# Editing an antibody Fv against a Bacteroidota DUF2963 protein

The target is a DUF2963 domain-containing protein from Bacteroidota: MKRILLFVLLAALSVPGFAQSQLDAATLAKREARKNLVIKEWNTDAKSKTKWLDRITKYDDQGRKIEQIEYNQYGMAWREVYEYDPEVGKIIKETKYDAKNKPSLVRKYEYNEDGTKKKQYNYSPTGRLLTVKVFEYSSE

The starting Fv, with VH and VL each numbered sequentially: VH: QVQLVQSGAEVKKPGASVKVSCKASGYTFTNHGIHWVRQAPGQGLEWMGYILPYNGEAKYNEKFKGKATMTSDTSASTAYMELSSLRSDDTAVYYCARHKYVALTLHYWGQGTTVTVSS VL: DIVMTQSPSTLSASVGDRVTITCKASQSISIDLAWYQQKPGKAPKLLISDASILQSGVPSRFSGSGSGTEFTLTISSLQPDDFATYFCQQYKKLPYTFGQGTKLEIK

In silico complex, binder last:
């Protein structure tokens, strides 16, 4: 009994980043599983005789999603690129590109000191602020 | 309120080293990195790098790799920057800084530490 | 490294003037640009983030615009308190880099 508890505690302590990020434990587990992953999603007709590309999703060497590319019958329909703050690894920016590979929308995130989202700023590709989403937290 | 208070001015001879401190208060020290920025006399600002107190990892501007060593002491809520093998062109004001809650822009600044290297 | 070039290096203007300072990046930085004000003997003060977002407590006569490689800081009606050096900074890519500064002198 005591030996089993000791091994469990030592295992938890031996992964300090995982233990220190308890509110983000699910996120860290997902990132560990997705290092350098590339997912290609194909559509097929009902008879499985033809297929065409639907989506590509790319993850970096830390398992963070960095790009998602959506396809239609004419090729790339749009793609989205994700950027993360270098200090904590939270998402801070999303850039959407149109079918001509030109920026079409930029989203940026602002966080509270406790790590929850505070605001989402939505910009035009020319840097004009279009809208702001404000996150309000309450409980009854 | 967030405060960054730096150690006092230093006068050093070429070849010496200096360790500048930056004591943080008003927030949980391990939640944010501490950035270092230098300003030589009459010149602009140069980003030197940052230290992450929660795991001790540092990121350096390549220009200062080997010159600067950034560390922290979480029990003292203090970041440090050591400059080695000082030369006269290391004479500058050195600032510590922290971003607000929007990553990457530097909102909170220490008062600066003047390091003078002269023979 | 991304080189940030400010113009002009020095600007003389009178109280009440409209003043524009330009910052150019050597490659696209999207909107990842900040403006700082620094007075002699003081640390820099953040004025604007994301090229155009005015920080709390900064007077509304300050505004910023731009994206990609060209950015401007505008002071719509110059006040005596605006005598300072102004720096742009990119935070698109490490290492973060600053412009060389623009010294604003009040006539």
């Amino acid at each position: 009994m005591k030996r089993i508890l000791l091994f469990v505690l030592l295992a938890a302590l031996s992964v300090p980043g995982f233990a220190q990020s308890q509110l983000d434990a699910a996120t860290l587990a997902k990132r560990e599983a997705r290092k350098n992953l590339v997912i290609k999603e194909w559509n097929t007709d009902a008879k499985s005789k033809t297929k065409w590309l639907d989506r590509i999703t790319k993850y970096d060497d830390q398992g963070r999603k960095i790009e998602q590319i959506e396809y239609n019958q004419y090729g790339m329909a749009w793609r989205e690129v994700y950027e993360y703050d270098p200090e904590v690894g939270k998402i801070i920016k999303e850039t959407k590109y149109d079918a001509k590979n030109k920026p079409s929308l930029v989203r940026k995130y602002e966080y509270n000191e406790d790590g929850t989202k505070k605001k989402q700023y939505n910009y035009s590709p020319t840097g004009r602020l279009l809208t702001v989403k404000v996150f309000e937290y309450s409980s009854e | 309120q967030v405060q960054l208070v730096q150690s006092g001015a230093e006068v050093k001879k070429p070849g010496a080293s200096v360790k500048v401190s930056c004591k943080a208060s008003g927030y949980t020290f391990t939640n944010h990195g501490i950035h270092w920025v230098r300003q030589a006399p009459g010149q602009g600002l140069e980003w030197m790098g940052y230290i992450l107190p929660y795991n001790g990892e540092a990121k350096y501007n390549e220009k200062f790799k080997g010159k600067a060593t950034m560390t922290s002491d979480t029990s003292a809520s203090t970041a440090y920057m050591e400059l080695s093998s000082l030369r006269s062109d290391d004479t500058a004001v050195y600032y510590c800084a922290r971003h607000k809650y929007v990553a990457l822009t530097l909102h909170y600044w220490g008062q600066g530490t003047t390091v003078t290297v002269s023979s | 490294d991304i080189v940030m070039t400010q113009s002009p290096s020095t600007l003389s203007a009178s109280v009440g003037d409209r003043v524009t300072i330009t910052c150019k990046a050597s490659q696209s930085i999207s909107i990842d640009l900040a403006w700082y004000q620094q007075k002699p003997g003081k640390a820099p003060k953040l004025l604007i983030s994301d090229a155009s977002i005015l920080q709390s407590g900064v007077p509304s006569r300050f505004s910023g615009s731009g994206s990609g490689t060209e950015f401007t800081l505008t002071i719509s009606s110059l006040q005596p308190d605006d005598f300072a050096t102004y720096f742009c900074q990119q935070y698109k890519k490490l290492p973060y880099t600053f412009g060389q500064g623009t010294k604003l002198e009040i006539k």

Every binding outcome here comes from a prediction, and the structures too are computed rather than measured.

## CDR-H3 and the neighbouring loops

The first trial puts threonine in place of VH Val102, in CDR-H3, and predicted binding stays about the same. Valine has no consistent contact, while threonine rests against target Glu110. That brings no clear benefit, so the starting Fv remains the working design.

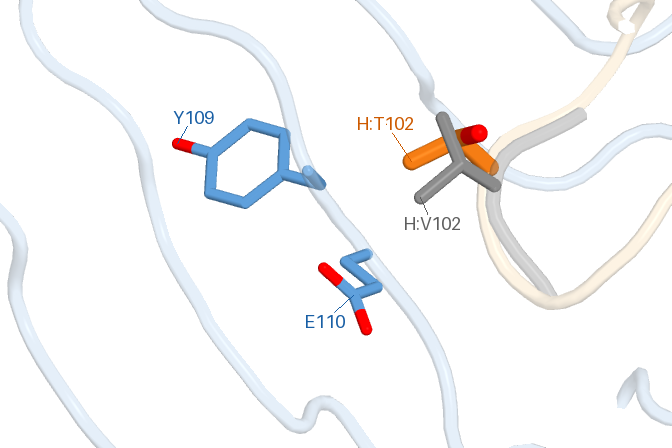
Threonine (new, orange) in place of VH Val102 (old, gray), with target Tyr109 and Glu110 (blue). Each close-up shows one of several predicted models, with close polar atoms joined by dashes; the description keeps to bonds found in a majority of the models.

Next come valine in place of VH Tyr50 (CDR-H2) and isoleucine in place of VL Asp50 (CDR-L2), for a large predicted loss. Tyr50 lies against target Pro86 and Glu87 and hydrogen-bonds to the Pro86 backbone. Asp50 makes a salt bridge to target Lys108 and a hydrogen bond to target Tyr123. Aliphatic side chains cannot supply those polar interactions, which may explain the loss, but the variant cannot be placed reliably and neither edit is tested alone.

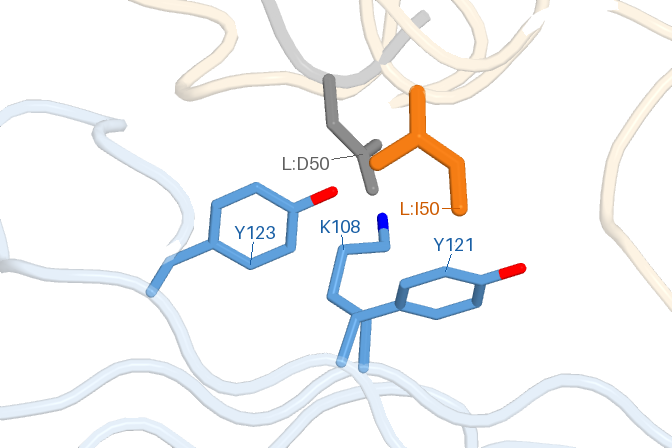
Isoleucine in place of VL Asp50, with target Lys108, Tyr121 and Tyr123.

The third trial combines arginine in place of VH Tyr50, histidine in place of VH Leu104, serine in place of VL Asp32 and leucine in place of VL Tyr91. It is predicted to weaken binding greatly. In the working design, Leu104 in CDR-H3 covers target Pro86 and Ile92, Asp32 in CDR-L1 pairs with target Lys93 and Lys108, and Tyr91 in CDR-L3 only grazes Lys108. Giving up nonpolar packing and a complementary charge, along with Tyr50, is a plausible cause, though there is no trustworthy model of the new contacts.

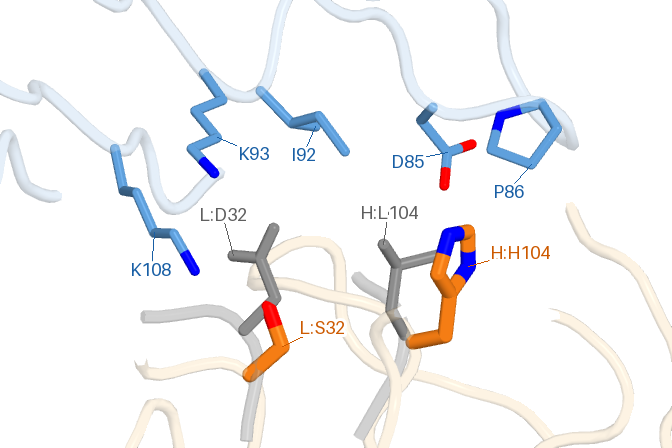
Histidine in place of VH Leu104 and serine in place of VL Asp32, with target Pro86, Ile92, Lys93 and Lys108.

With glutamine in place of VH Tyr101 and histidine in place of VH Val102, the prediction is essentially unchanged. Tyr101 lies along target Glu110, Tyr111 and Asn112. Glutamine shifts to target Tyr111, Asn112 and Glu113, hydrogen-bonding to the Asn112 backbone, and histidine takes over the Glu110 contact. Meanwhile VH Tyr50 loses its hydrogen bond. It looks like an even trade, and the edits are not kept.

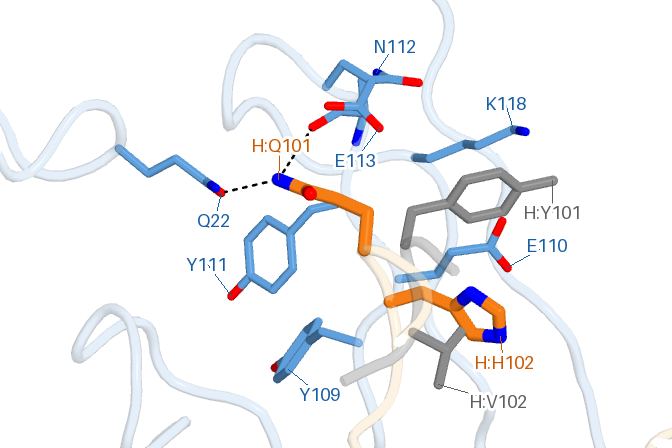
Glutamine in place of VH Tyr101 and histidine in place of VH Val102, with target Glu110, Tyr111, Asn112 and Glu113.

Isoleucine in place of VH Leu52 (CDR-H2) and lysine in place of VH Val102 leave predicted binding level. Isoleucine sits against target Glu87 as leucine does. Lysine reaches target Glu110 and Tyr121 but forms no salt bridge. Position 102 seems tolerant of quite different side chains, and the working design is still the starting one.

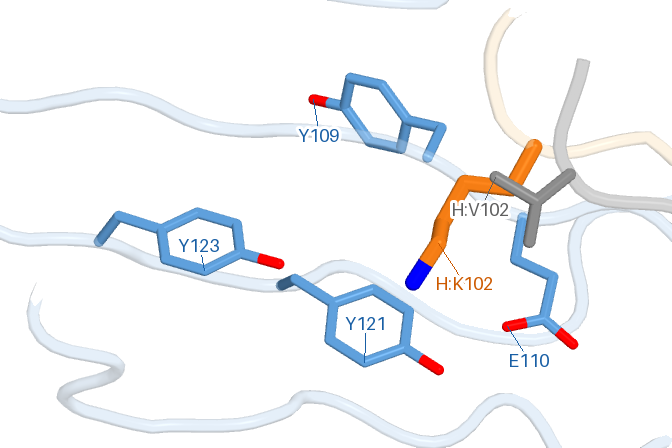
Lysine in place of VH Val102, with target Glu110 and Tyr121.

## Around target Asp85 and Glu87

The sixth trial puts arginine in place of VH His99 (CDR-H3) and glutamate in place of VL Asp32. This is a predicted gain, and both edits enter the working design. His99 hydrogen-bonds to target Glu87, whereas arginine lies against Glu87 and forms salt bridges with it and target Asp85. A long, reliably positive side chain suits this acidic loop. Glutamate keeps the aspartate's bridges to target Lys93 and Lys108, and also its closeness to the like-charged target Glu83.

Elsewhere, VH Tyr101 gains packing with target Val88 and Lys90, while VH Tyr50 and VL Asp50 lose their hydrogen bonds. Arginine makes the more visible chemical difference, but this trial does not separate the edits.

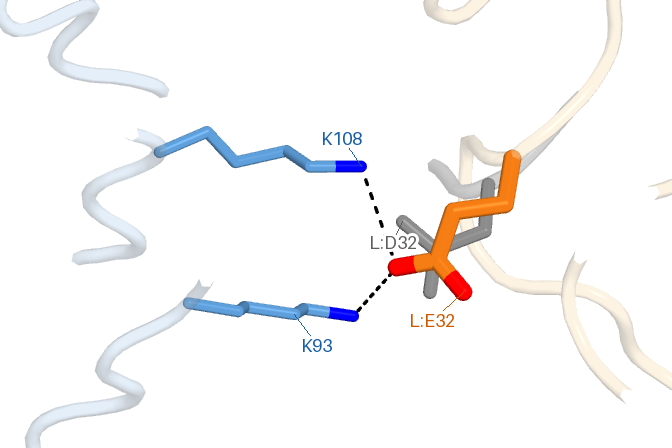
Glutamate in place of VL Asp32, with target Lys93 and Lys108.

Tryptophan in place of VH Tyr54, in CDR-H2, is predicted to strengthen binding and is carried forward. Tyrosine touches target Gln20, while tryptophan lies against target Gln22 and Glu87. The larger ring probably helps by spanning these separate stretches of the target. The gain comes even though VH Asn31 loses its packing with Gln22 and the backbone of VH Gly33 loses its hydrogen bond to Glu87. VL Glu32 also no longer sits close to target Glu83.

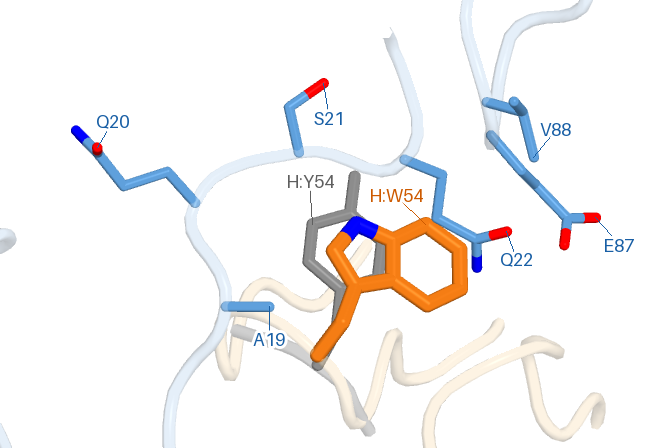
Tryptophan in place of VH Tyr54, with target Gln20, Gln22 and Glu87.

Leucine in place of VH Gly33 (CDR-H1), together with lysine in place of VH Arg99, is predicted to impair binding severely. Gly33 just brushes target Glu87, which Arg99 also engages. A leucine could crowd that spot, and lysine could fit it less well, but the modelled complex is too uncertain to show either effect.

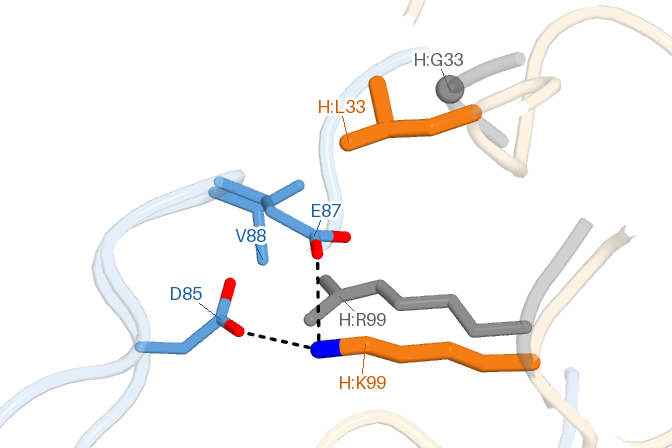
Lysine in place of VH Arg99 and leucine in place of VH Gly33, with target Asp85, Glu87 and Val88.

The ninth trial tests lysine in place of VH Arg99 alone, and the predicted loss is large. Lysine still bridges to target Asp85 and Glu87, so its own contacts do not explain the result. Packing disappears nearby, however: VH Trp54 with target Gln22, VH Tyr101 with target Lys90, and VH Leu104 with target Pro86. Arginine's longer reach and flat guanidinium group may hold the loops in a way that charge alone cannot. Arg99 stays, and since lysine is enough for a large loss, the previous trial says little about leucine at VH 33.

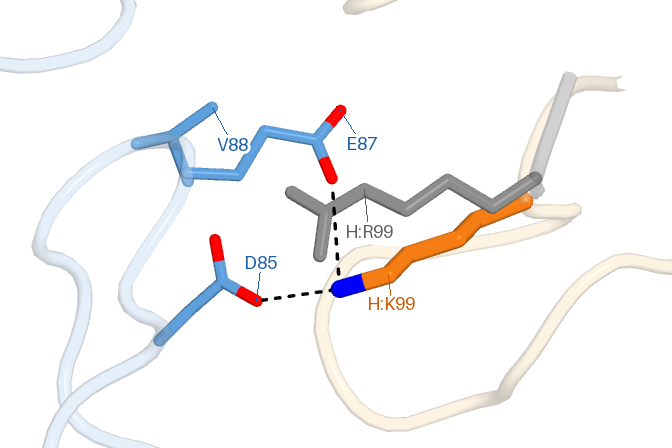
Lysine in place of VH Arg99, with target Asp85, Glu87 and Val88.

## The base of CDR-H3, CDR-L3 and the second CDRs

Histidine in place of VH Arg98, at the base of CDR-H3, and isoleucine in place of VL Leu94, in CDR-L3, make no clear predicted difference. Arg98's salt bridge to target Glu113 goes, as does Leu94's faint contact with target Pro86, and neither replacement finds a lasting partner. VH Tyr101 also loses some packing. CDR-H1 may compensate, as VH Asn31 and His32 gain contacts with target Glu113 and VH Gly33 regains its hydrogen bond. Neither edit is adopted.

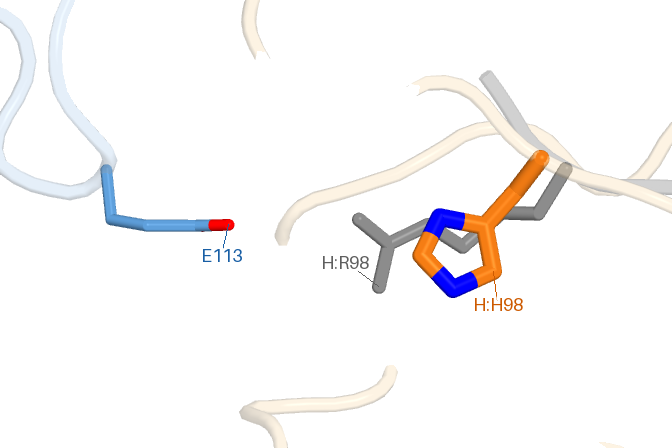
Histidine in place of VH Arg98, with target Glu113.

Threonine in place of VH Ala58, in CDR-H2, is neutral in the prediction. Neither residue makes sustained contact with the target, so the added hydroxyl presumably has nothing to engage. Alanine stays.

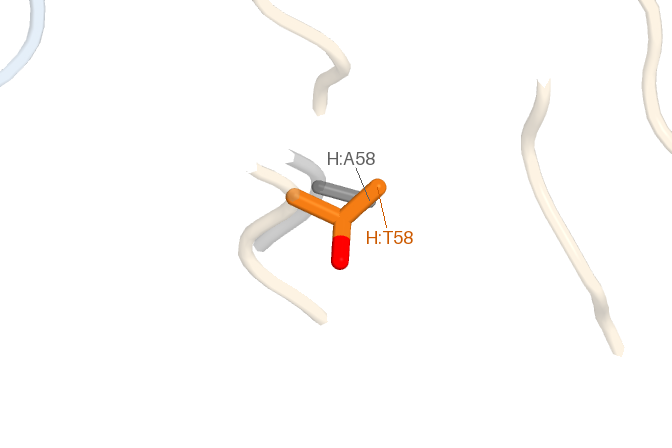
Threonine in place of VH Ala58, with no target residue near enough to draw.

The twelfth trial pairs phenylalanine in place of VH Tyr50 with arginine in place of VL Asp50, and is predicted to weaken binding sharply. Phenylalanine keeps the ring against target Glu87 and also meets target Pro86. Arginine forfeits the aspartate's salt bridge to target Lys108 and finds nothing in return. VL Ser30 and Ile31 also lose their contacts with target Lys93 and Lys108, respectively. A positive charge facing these lysines is a reasonable suspect, although the edits are not separated.

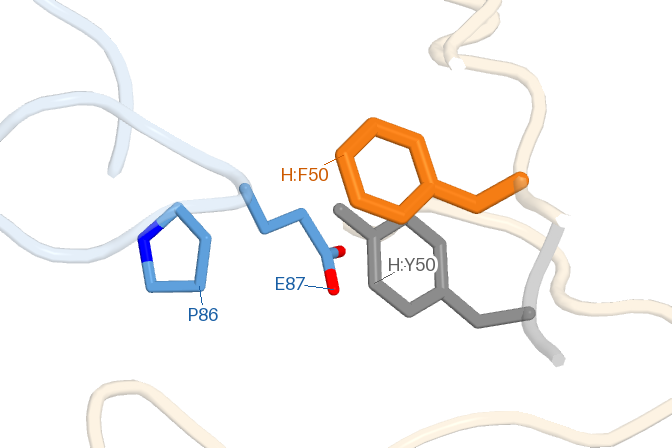
Phenylalanine in place of VH Tyr50, with target Pro86 and Glu87.

## CDR-H1 and the middle of CDR-H3

The next trial, all in VH, puts histidine in place of Asn31, arginine in place of Tyr50, alanine in place of Asn55 and lysine in place of Leu104. The result is a predicted loss. Histidine preserves a backbone hydrogen bond to target Gln22 and adds packing there, while alanine gives up a marginal contact with target Gln20. Arginine only skims target Glu87, and lysine only skims target Pro86 and Ile92, where the old side chains pack properly. CDR-L1 loosens too, including the salt bridge from VL Glu32 to target Lys93. Flexible cations seem poor substitutes for that packing, but no single edit can be blamed.

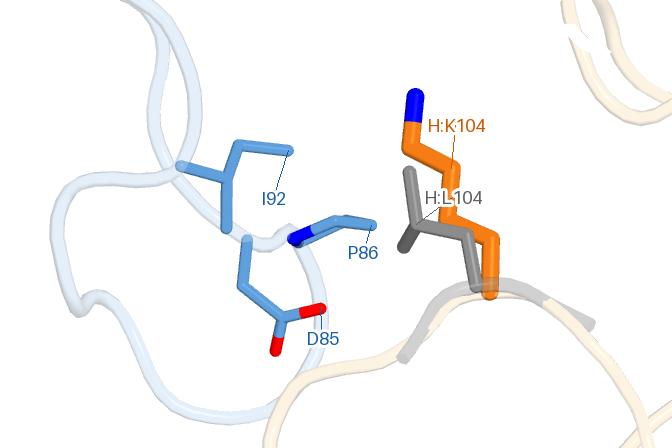
Lysine in place of VH Leu104, with target Asp85, Pro86 and Ile92.

The fourteenth trial brings asparagine in place of VH Tyr27, aspartate in place of VH His32, lysine in place of VH Tyr101 and aspartate in place of VL Glu32. Together they are predicted to improve binding, and this becomes the working design. Lys101 trades the tyrosine's broad packing, including on target Val88, Lys90 and Tyr111, for a salt bridge to target Glu110, albeit near the positive target Lys118. The restored VL Asp32 keeps the bridges to target Lys93 and Lys108, again near target Glu83. Hydrogen bonds return between VL Asp50 and target Tyr123, and between VH Gly33 and target Glu87.

Other changes look less helpful. VH Asp32 loses the histidine's hydrogen bond to target Glu113 and sits near the like-charged Glu87. VH Arg98 loses its salt bridge, and VL Ser67 its hydrogen bond to target Thr126. VH 27 has no stable contact either way. The gain belongs to the set, and the contacts only partly explain it.

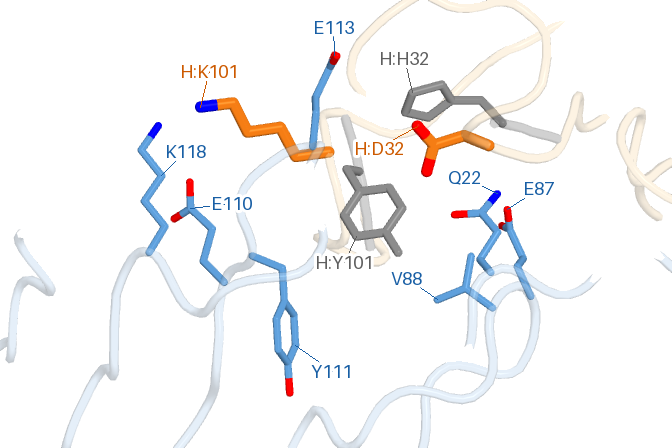
Lysine in place of VH Tyr101 and aspartate in place of VH His32, with target Glu87, Glu110, Glu113 and Lys118.

With leucine in place of VH Thr30 and tyrosine in place of VH Leu104, predicted binding holds about steady. Position 30 bonds to target Gln22 through its backbone, which leucine can do equally well. Tyrosine keeps the contact with target Ile92 and exchanges target Pro86 for packing and a backbone hydrogen bond at target Tyr109. Another bulky, uncharged residue apparently fits here, but the working design is unchanged.

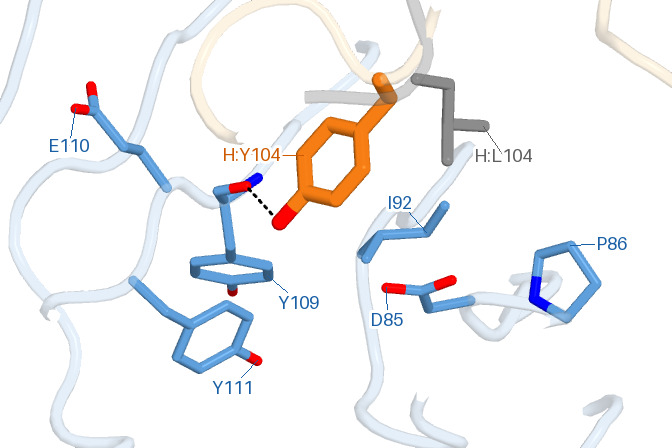
Tyrosine in place of VH Leu104, with target Pro86, Ile92 and Tyr109.

Tyrosine in place of VH Asn27, tyrosine in place of VH Gly33, glutamine in place of VH Arg99 and glutamate in place of VL Lys93 (CDR-L3) give a large predicted loss. VH Asn27 and VL Lys93 have no regular target contact, whereas Gly33 and Arg99 both hold target Glu87. Neutral glutamine cannot make arginine's salt bridges, and tyrosine may not fit where glycine does. Both ideas remain inferences, since no dependable binding geometry emerges.

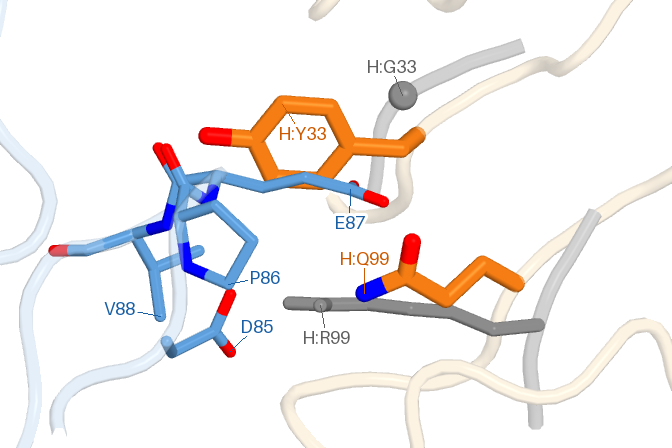
Tyrosine in place of VH Gly33 and glutamine in place of VH Arg99, laid onto the earlier design's pose, with target Asp85, Pro86, Glu87 and Val88.

## The whole interface

The best design overall comes from the fourteenth trial: VH: QVQLVQSGAEVKKPGASVKVSCKASGNTFTNDGIHWVRQAPGQGLEWMGYILPWNGEAKYNEKFKGKATMTSDTSASTAYMELSSLRSDDTAVYYCARRKKVALTLHYWGQGTTVTVSS VL: DIVMTQSPSTLSASVGDRVTITCKASQSISIDLAWYQQKPGKAPKLLISDASILQSGVPSRFSGSGSGTEFTLTISSLQPDDFATYFCQQYKKLPYTFGQGTKLEIK

It is predicted to bind far better than the starting Fv. It carries Asn27, Asp32, Trp54, Arg99 and Lys101 in VH, while VL is back to its original sequence.

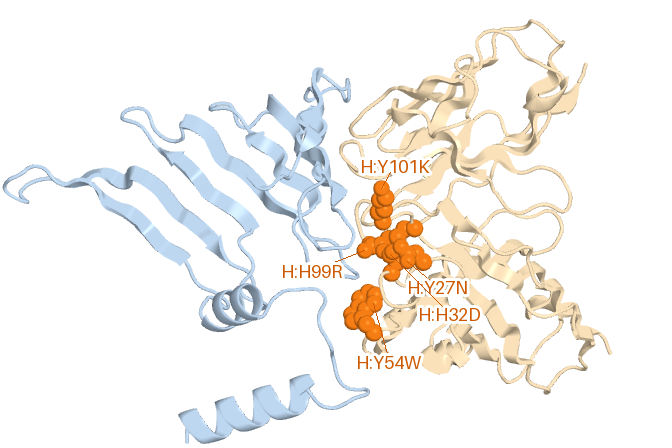
The final complex, with the target pale blue, the binder pale orange and the side chains that differ from the start as orange spheres.

At the target's acidic Asp85–Glu87 loop, the predictions favor arginine at VH 99 and tryptophan at VH 54, the preferences best supported by single edits. Around them, VH His35 and the backbone of VH Gly33 hydrogen-bond to target Glu87. Packing comes from an aromatic ring at VH 50, an aliphatic side chain at VH 52 and a bulky, uncharged one at VH 104.

At target Lys93 and Lys108, they favor acidic partners: aspartate or glutamate at VL 32, and aspartate at VL 50. Lysine at VH 101 complements target Glu110. These preferences rest on combined edits and are less certain.

The predictions argue against lysine at VH 99 and, more tentatively, against bulk at VH 33, losing the ring at VH 50, positive charge at VH 104 or removing the VL acids. The edits tried at VH 30, 58, 98 and 102 offer little predicted benefit.